Design review: a nanobody against the sulfur reduction protein DsrE

The target is the sulfur reduction protein DsrE, possibly one domain of it.

Target sequence: MSDLKLVLHVSEADRWHAALGNLVNLTALDDVPDVRVVANGSAVYVLQGEHDQLSHMAKAAAKGVVFQVCQNSLKAHDIPEKALPEWAATVPNGVLALAEAQQGGFAYIKP

Starting nanobody, with residues numbered straight along the chain: QVQLVESGGGLVQAGGSLRLSCAASGSLSSNYRMGWYRQAPGKQRDFLAVIWLSGSAVYADSVKGRFTISRDNAKNTAYLQMNSLKVEDTAVYYCAAREITPEGLQYWGQGTQVTVSS

Co-folded model of the target and the binder:
């Protein structure tokens, strides 16, 4: 199980509650899988400011979850990259990041 | 290549304090987080604390209030101040650094033993 690699795709702002529940459970495992989160679409709105869900994401990031944020989605919503939390990285295209992760053996999960 | 070297481990009595250091060297990106983990015999590696470049930190509930993480960015060094130590804190303590990039590469130190005696 330690060889499992998961990529969670969050494309809608209202799906973060389910994604965060998944991240809590995954990071509590004895043998935590390699987990990425790709955020695109309206999900990127949640990745700014200060609020409880962002604090929970920070805890997941502290436990090794990699957050990738689609640059095209940020541009489409007029969100500057500097508005993102310091633990998040950007990718040029979220759909390509998902495809590349799956080519690299990540299982695709849509919460 | 990135190297992490822990120091400051040892034997301490319950109720005592220790300060761990972790010096990072090599080809790290300009933005990386540093963290501390531990592994007791027969158990999985547990998250303790991480600190980002800004100095913002996140702690595991089990050590919140007793352990403090800090960093000196000029020296690429993170510290873990451990107070009010308990026998249950006995473990090998590992330093980690993770680059804030799309690949999110993580590097581990060799570990330092902390033994808390009653």
């Amino acid at each position: 199980m330690s060889d499992l690699k998961l990529v969670l795709h969050v494309s809608e702002a209202d799906r973060w509650h389910a994604a965060l529940g998944n991240l809590v459970n995954l990071t509590a495992l004895d043998d935590v899988p390699d987990v990425r989160v790709v955020a695109n679409g309206s999900a990127v709105y949640v990745l700014q400011g200060e609020h409880d869900q962002l604090s929970h994401m920070a805890k997941a990031a502290a436990k090794g979850v990699v957050f990738q944020v689609c640059q095209n989605s940020l541009k489409a919503h007029d969100i500057p990259e500097k508005a993102l939390p310091e633990w998040a990285a950007t990718v040029p295209n979220g759909v390509l990041a998902l495809a590349e992760a799956q080519q690299g053996g990540f299982a695709y999960i849509k919460p | 290549q990135v190297q992490l070297v822990e120091s400051g481990g040892g034997l301490v009595q319950a109720g005592g304090s220790l300060r761990l250091s972790c010096a990072a060297s090599g080809s790290l990106s300009s933005n990386y987080r540093m963290g501390w983990y531990r592994q007791a015999p027969g158990k999985q590696r547990d998250f303790l604390a991480v600190i980002w470049l800004s100095g913002s930190a996140v702690y595991a509930d089990s050590v919140k209030g007793r352990f403090t993480i800090s960093r000196d960015n000029a020296k690429n060094t993170a510290y873990l101040q451990m107070n009010s130590l308990k026998v249950e804190d006995t473990a090998v303590y590992y330093c980690a650094a993770r680059e804030i990039t799309p690949e999110g590469l993580q590097y581990w130190g060799q570990g330092t033993q902390v033994t808390v005696s009653s």

Every structure and every outcome below was computed, and no laboratory measurement of binding stands behind any of them.

The first variant carried the edit R33V, in the binder's first CDR loop. The model had not settled on a trustworthy placement for the starting design, so what R33 touched cannot be said. Set against the start, the predicted affinity of the R33V variant came out far ahead, and it became the best design so far. V33 itself made no lasting contact with the target. Removing a charged side chain that had no clear partner may have helped, but the contacts do not show how.

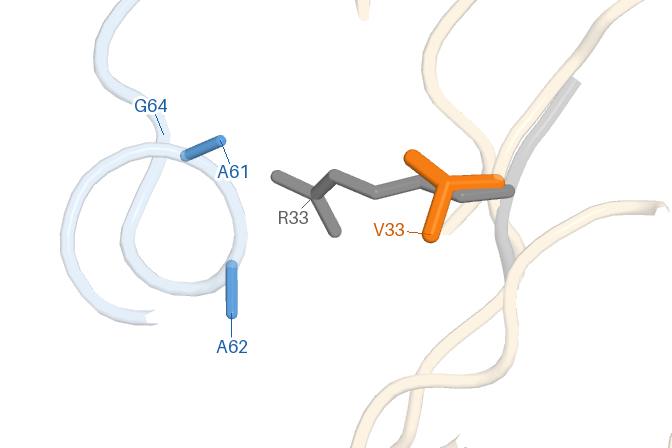
Close-up of the R33V edit, with the old side chain in gray, the new one in orange and the target's A61, A62 and G64 in blue. In every panel, a dashed line is a polar contact in that particular model; only those that persist from model to model count as bonds in the text.

The next variant made two edits in CDR2, S54D and S56G. The binder's S54 hydrogen-bonded to the target's E86 through both its backbone and its side chain, while S56 only grazed E86. The binding predicted for this variant was far weaker than that of the best design so far, which stayed in place. The model no longer gave a reliable placement. D54 would bring a negative charge close to the negative E86, a likely source of trouble, though S56G cannot be cleared.

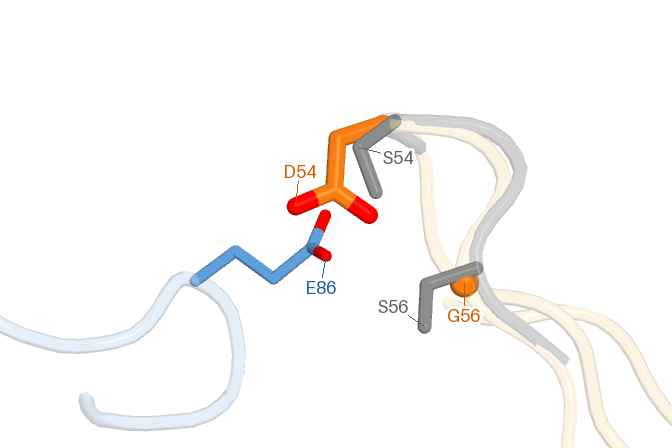
S54D and S56G near the target's E86, with the variant laid onto the earlier design's pose.

R98E came next, in the binder's CDR3. R98 hydrogen-bonded through its side chain to the backbone of the target's A61 and packed against G64. In the prediction, the R98E variant's interaction lost a great deal of strength against the best design so far, and the edit was dropped. No dependable pose remained to show what E98 did. The reversal of charge is a plausible reason.

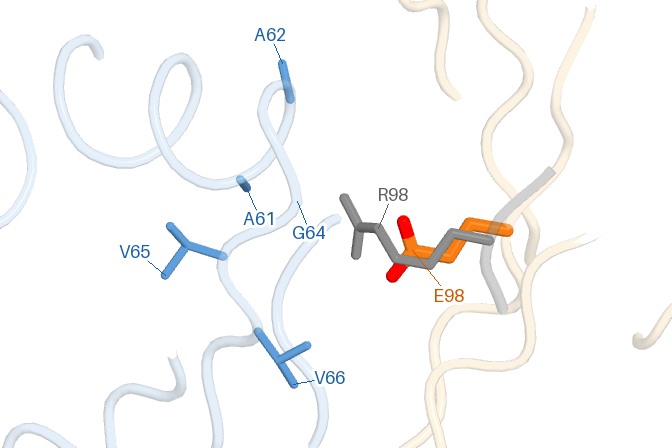
R98E with the target's A61, A62, G64, V65 and V66.

Another variant combined L53K and S54R in CDR2 with R98L in CDR3. L53 made a backbone hydrogen bond to E86, S54 held E86 as described above, and R98 reached A61 and G64. With these edits the binder was predicted to bind the target far less readily, so the best design so far was kept. The pose was again uncertain. L98 cannot make the side-chain hydrogen bond that R98 made, which may have contributed, but the edits came together and the blame cannot be divided.

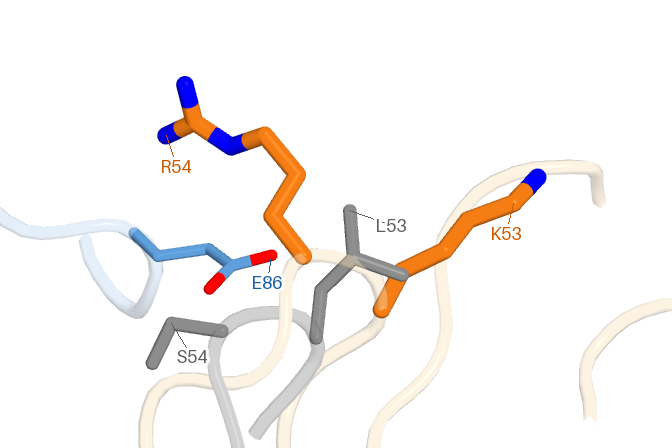
S54R and L53K beside the target's E86.

N31S in CDR1 was then joined with V50N and W52Y in CDR2. The side chain of N31 hydrogen-bonded to the backbone of E86, V50 packed on the target's A62, and W52 lay against A61, A62, E86 and W87. Against the target, this variant was predicted to perform far worse than the best design so far, and none of its edits was retained. Its placement could not be trusted. N50 puts a polar group where a greasy one had met an alanine, which is one possible cause among the three edits.

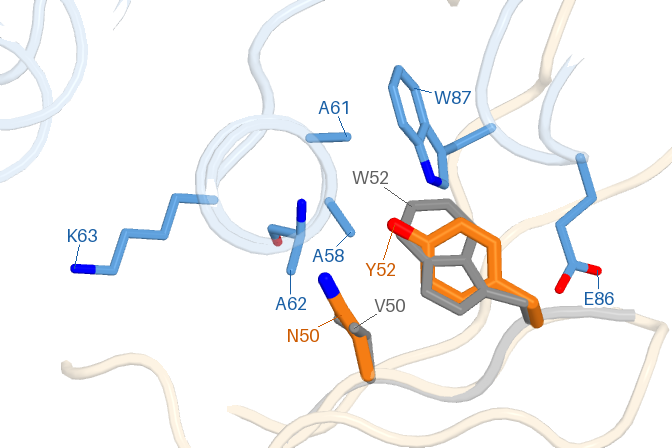
W52Y and V50N with the target's A58, A61, A62, K63, E86 and W87, the variant laid onto the earlier design's pose.

R98K was tried alone, replacing the arginine that bonded to the backbone of A61 and packed on G64. The predicted affinity of the R98K variant, set against the best design so far, came out far behind, and R98 stayed. The model found no firm pose. Since lysine keeps the positive charge, charge alone does not seem to account for what R98 contributed.

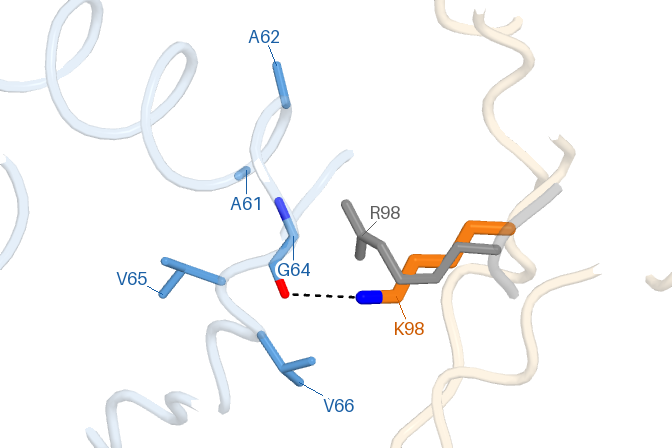
R98K with the target's A61, A62, G64, V65 and V66.

The pair S54G and S56K returned to CDR2, where S54 bonded to E86 by backbone and side chain and S56 made only slight contact with it. The predicted binding of this variant was far weaker than that of the best design so far, which was left unchanged. No reliable contacts could be read afterwards. G54 has no side chain with which to replace the serine's hydrogen bond, a likely loss, though S56K was present too.

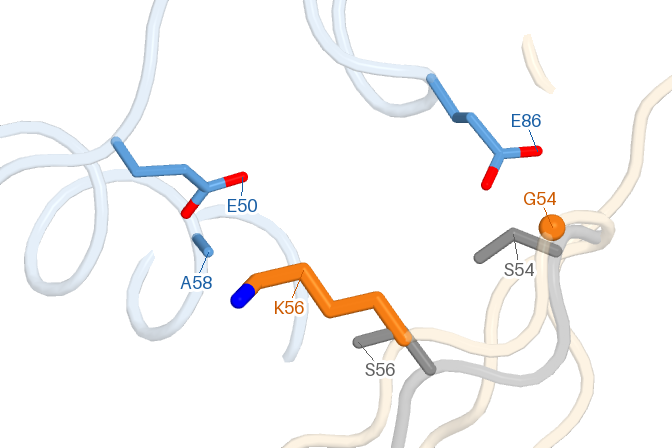
S54G and S56K with the target's E50, A58 and E86.

N31H in CDR1 was paired with P102I in CDR3. N31 held the backbone of E86 through its side chain, while P102 made a backbone hydrogen bond to the target's Q68 and packed on V91. By prediction, the variant's interaction lost much strength against the best design so far, and neither edit was carried forward. The pose was no longer dependable, so the contacts cannot say which edit mattered.

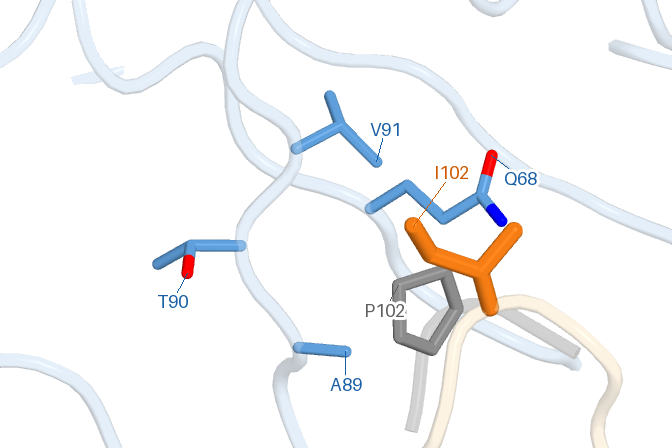
P102I with the target's Q68, A89, T90 and V91.

S54E was combined with I100P. S54 made its hydrogen bonds to E86, and I100, in CDR3, packed on the target's W87. Carrying both edits, the binder was predicted to bind far less readily, and the best design so far remained. Again the model gave no firm placement. E54 sets like charge near E86, while P100 offers a different, more rigid side chain to W87; either could have hurt.

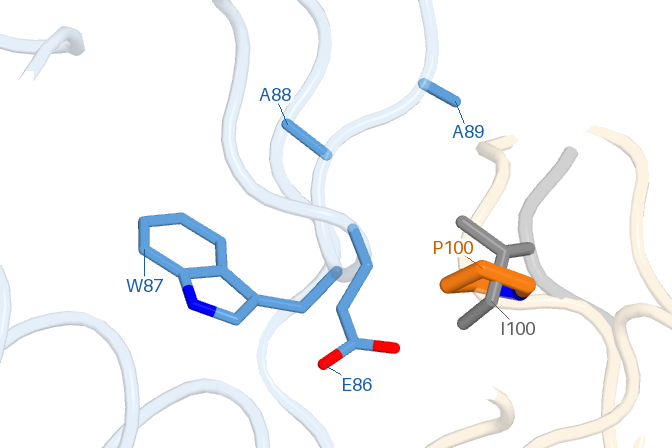
I100P with the target's E86, W87, A88 and A89, the variant laid onto the earlier design's pose.

W52I was tested by itself. W52 spread over A61, A62, E86 and W87. Against the target, the W52I variant was predicted to perform far worse than the best design so far, so W52 was kept. No trustworthy pose came back. With nothing else changed, the loss belongs to this edit, and isoleucine's smaller, non-aromatic side chain probably could not cover the same surface.

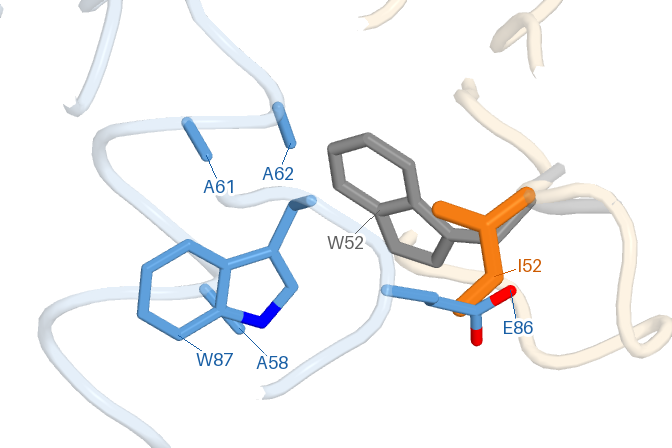
W52I with the target's A58, A61, A62, E86 and W87, the variant laid onto the earlier design's pose.

S56V in CDR2 was put together with R98M in CDR3. S56 lightly touched E86, and R98 bonded to the backbone of A61 and packed on G64. The variant's predicted affinity came out far behind that of the best design so far, and the edits were set aside. This time the contacts were readable: V56 still grazed E86, M98 still packed on G64, and the framework residue F47 gained packing on the target's K63. The hydrogen bond to A61 was gone, as expected for a nonpolar methionine, and that is the likeliest weakness.

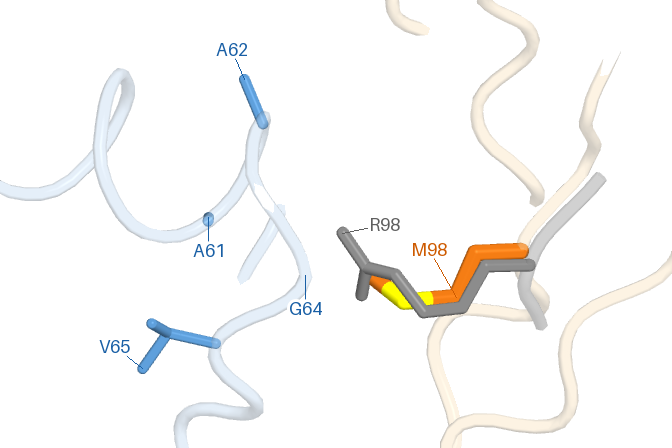
R98M with the target's A61, A62, G64 and V65.

L53I was a single edit in CDR2, at the residue whose backbone hydrogen-bonded to E86. The binding predicted for the L53I variant was about on par with that of the best design so far, so L53 was kept. I53 made only a light contact with E86. The two side chains are alike in size and greasiness, which fits the small effect.

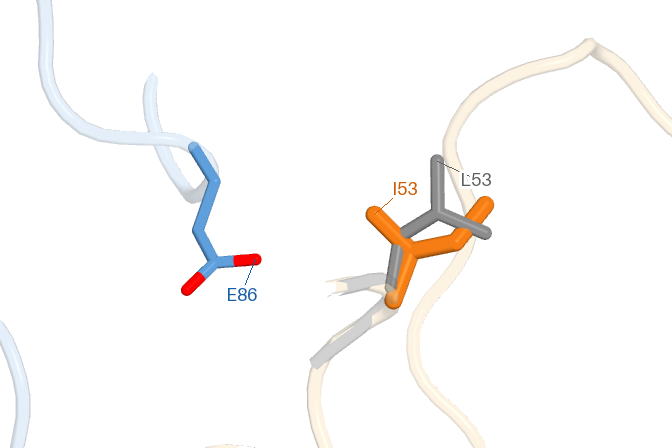
L53I beside the target's E86.

I100L, also alone, changed the CDR3 residue that packed on W87. In the prediction its interaction lost a great deal of strength against the best design so far, and I100 remained. The model gave no reliable pose. Leucine is just as greasy and about as large, so the difference in branching may matter, but the contacts do not explain so large a drop.

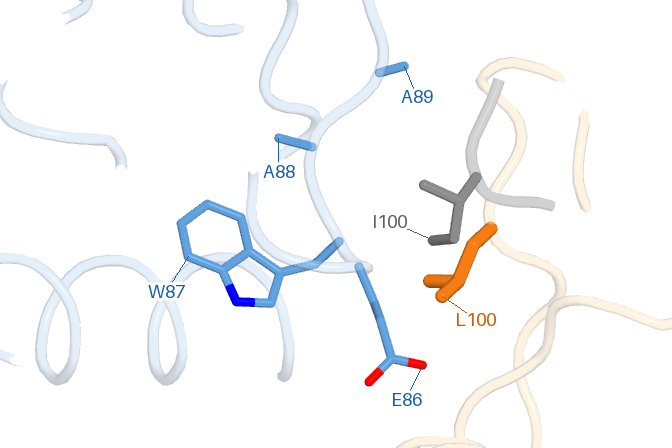
I100L with the target's E86, W87, A88 and A89.

L53K was next joined with R98Q. L53 made its backbone hydrogen bond to E86, and R98 held the backbone of A61 and packed on G64. With both edits, the binder was predicted to bind the target more readily, and this variant became the best design so far. K53 only brushed E86. Q98 packed on G64 and hydrogen-bonded to its backbone, and P102 gained packing on Q68. Glutamine is polar but uncharged, which may suit this spot, although the gain belongs to the pair.

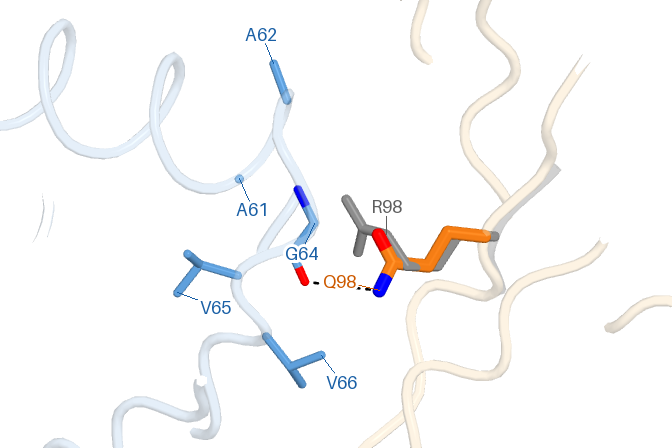
R98Q with the target's A61, A62, G64, V65 and V66.

Building on that, Y32F and V33Q in CDR1 were combined with Q106R in CDR3. Neither Y32 nor V33 had a lasting contact, and Q106 only skimmed G64. Against the target, this variant was predicted to perform better than the best design so far, and it took that place. Q33 hydrogen-bonded through its side chain to the backbone of A61, F32 still had no steady contact, and R106 lightly touched K63 and G64. The new bond from Q33 is the clearest candidate for the gain, though the edits were not separated.

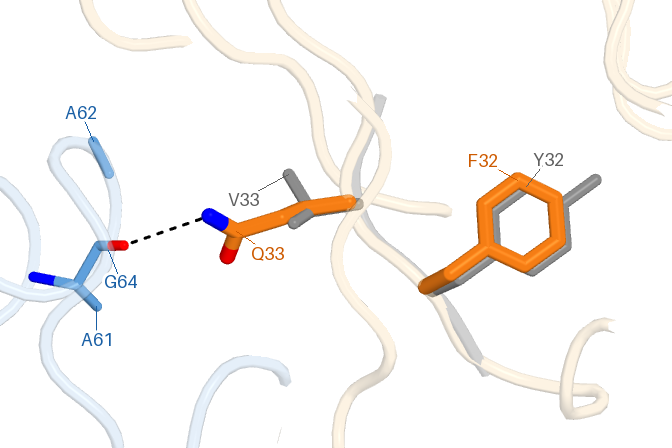
V33Q and Y32F with the target's A61, A62 and G64.

S54W, P102I and G104F were then made together. S54 bonded to E86 by backbone and side chain; P102 made its backbone bond to Q68 and packed on Q68 and V91; G104 barely met V66. The variant's predicted affinity came out far behind that of the best design so far, and all three edits were discarded. W54 kept the backbone bond and packed on E86, and F104 packed on the target's D34, but I102 merely grazed Q68. N31 also lost its bond to E86, and W52 its packing on A58. The added bulk may have disturbed these neighbors.

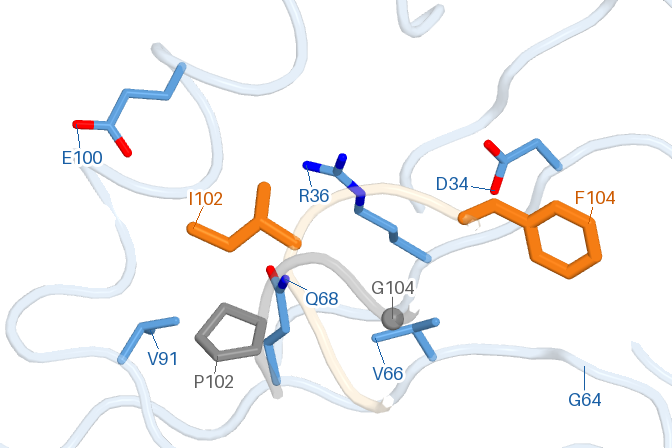
P102I and G104F with the target's D34, R36, G64, V66, Q68, V91 and E100.

W52Y and P102N formed another pair. W52 packed on A58, A62, E86 and W87, and P102 held Q68 and V91 as before. The predicted binding of this variant was far weaker than that of the best design so far, which stood. Y52 still packed on E86 and W87 but lost the alanines, and N102 kept only its backbone bond to Q68. Hydrogen bonds from N31 and the backbone of S54 to E86 also disappeared. Tyrosine's smaller ring system probably covers less surface, but P102N shares the responsibility.

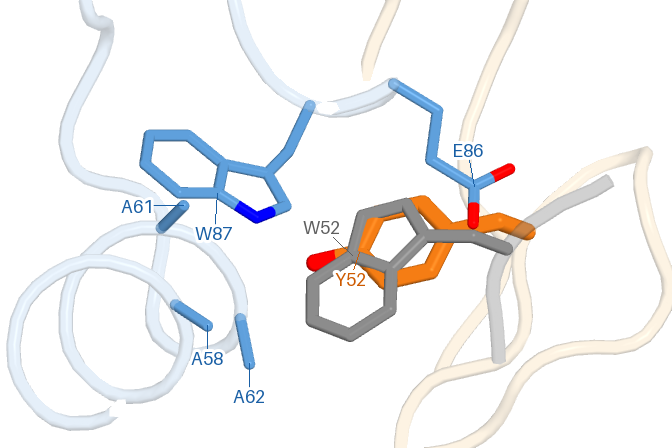
W52Y with the target's A58, A61, A62, E86 and W87.

The best design overall is therefore the one that carried Y32F, V33Q and Q106R on top of L53K and R98Q. It is predicted to bind far better than the start, with a confidently modelled interface.

Final nanobody sequence: QVQLVESGGGLVQAGGSLRLSCAASGSLSSNFQMGWYRQAPGKQRDFLAVIWKSGSAVYADSVKGRFTISRDNAKNTAYLQMNSLKVEDTAVYYCAAQEITPEGLRYWGQGTQVTVSS

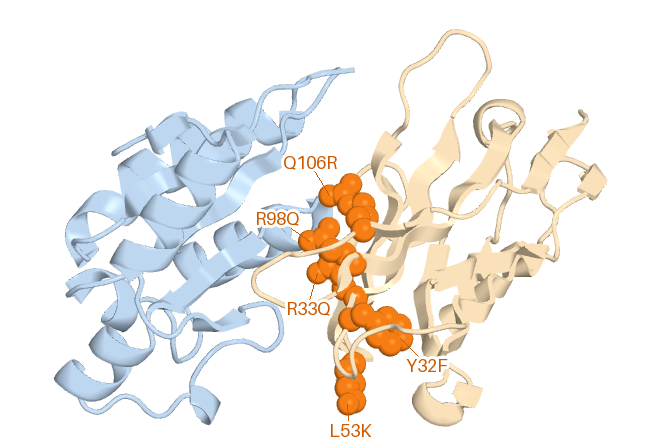
The whole final complex, with the target in pale blue, the binder in pale orange and the side chains that differ from the start as orange spheres.

What the predictions favor against DsrE is a broad aromatic side chain at 52, lying over A58, A62, E86 and W87; isoleucine there failed on its own. They favor isoleucine at 100 against W87, where even leucine failed alone. At 98 they favor a side chain that can hydrogen-bond to the target's backbone near A61 and G64: glutamine did best, though only alongside L53K, while glutamate and lysine each failed alone. Glutamine at 33 looks useful for reaching the backbone of A61, with its share of the gain unproven. Around E86, N31 and a small, polar S54 are worth keeping, and acids at 54 are best avoided, though every change at either position came with others. Position 53 seems tolerant, since isoleucine was neutral and lysine sits in the final design. V50 against A62 and P102 against Q68 and V91 also look worth preserving, with the same caution that neither was tested alone.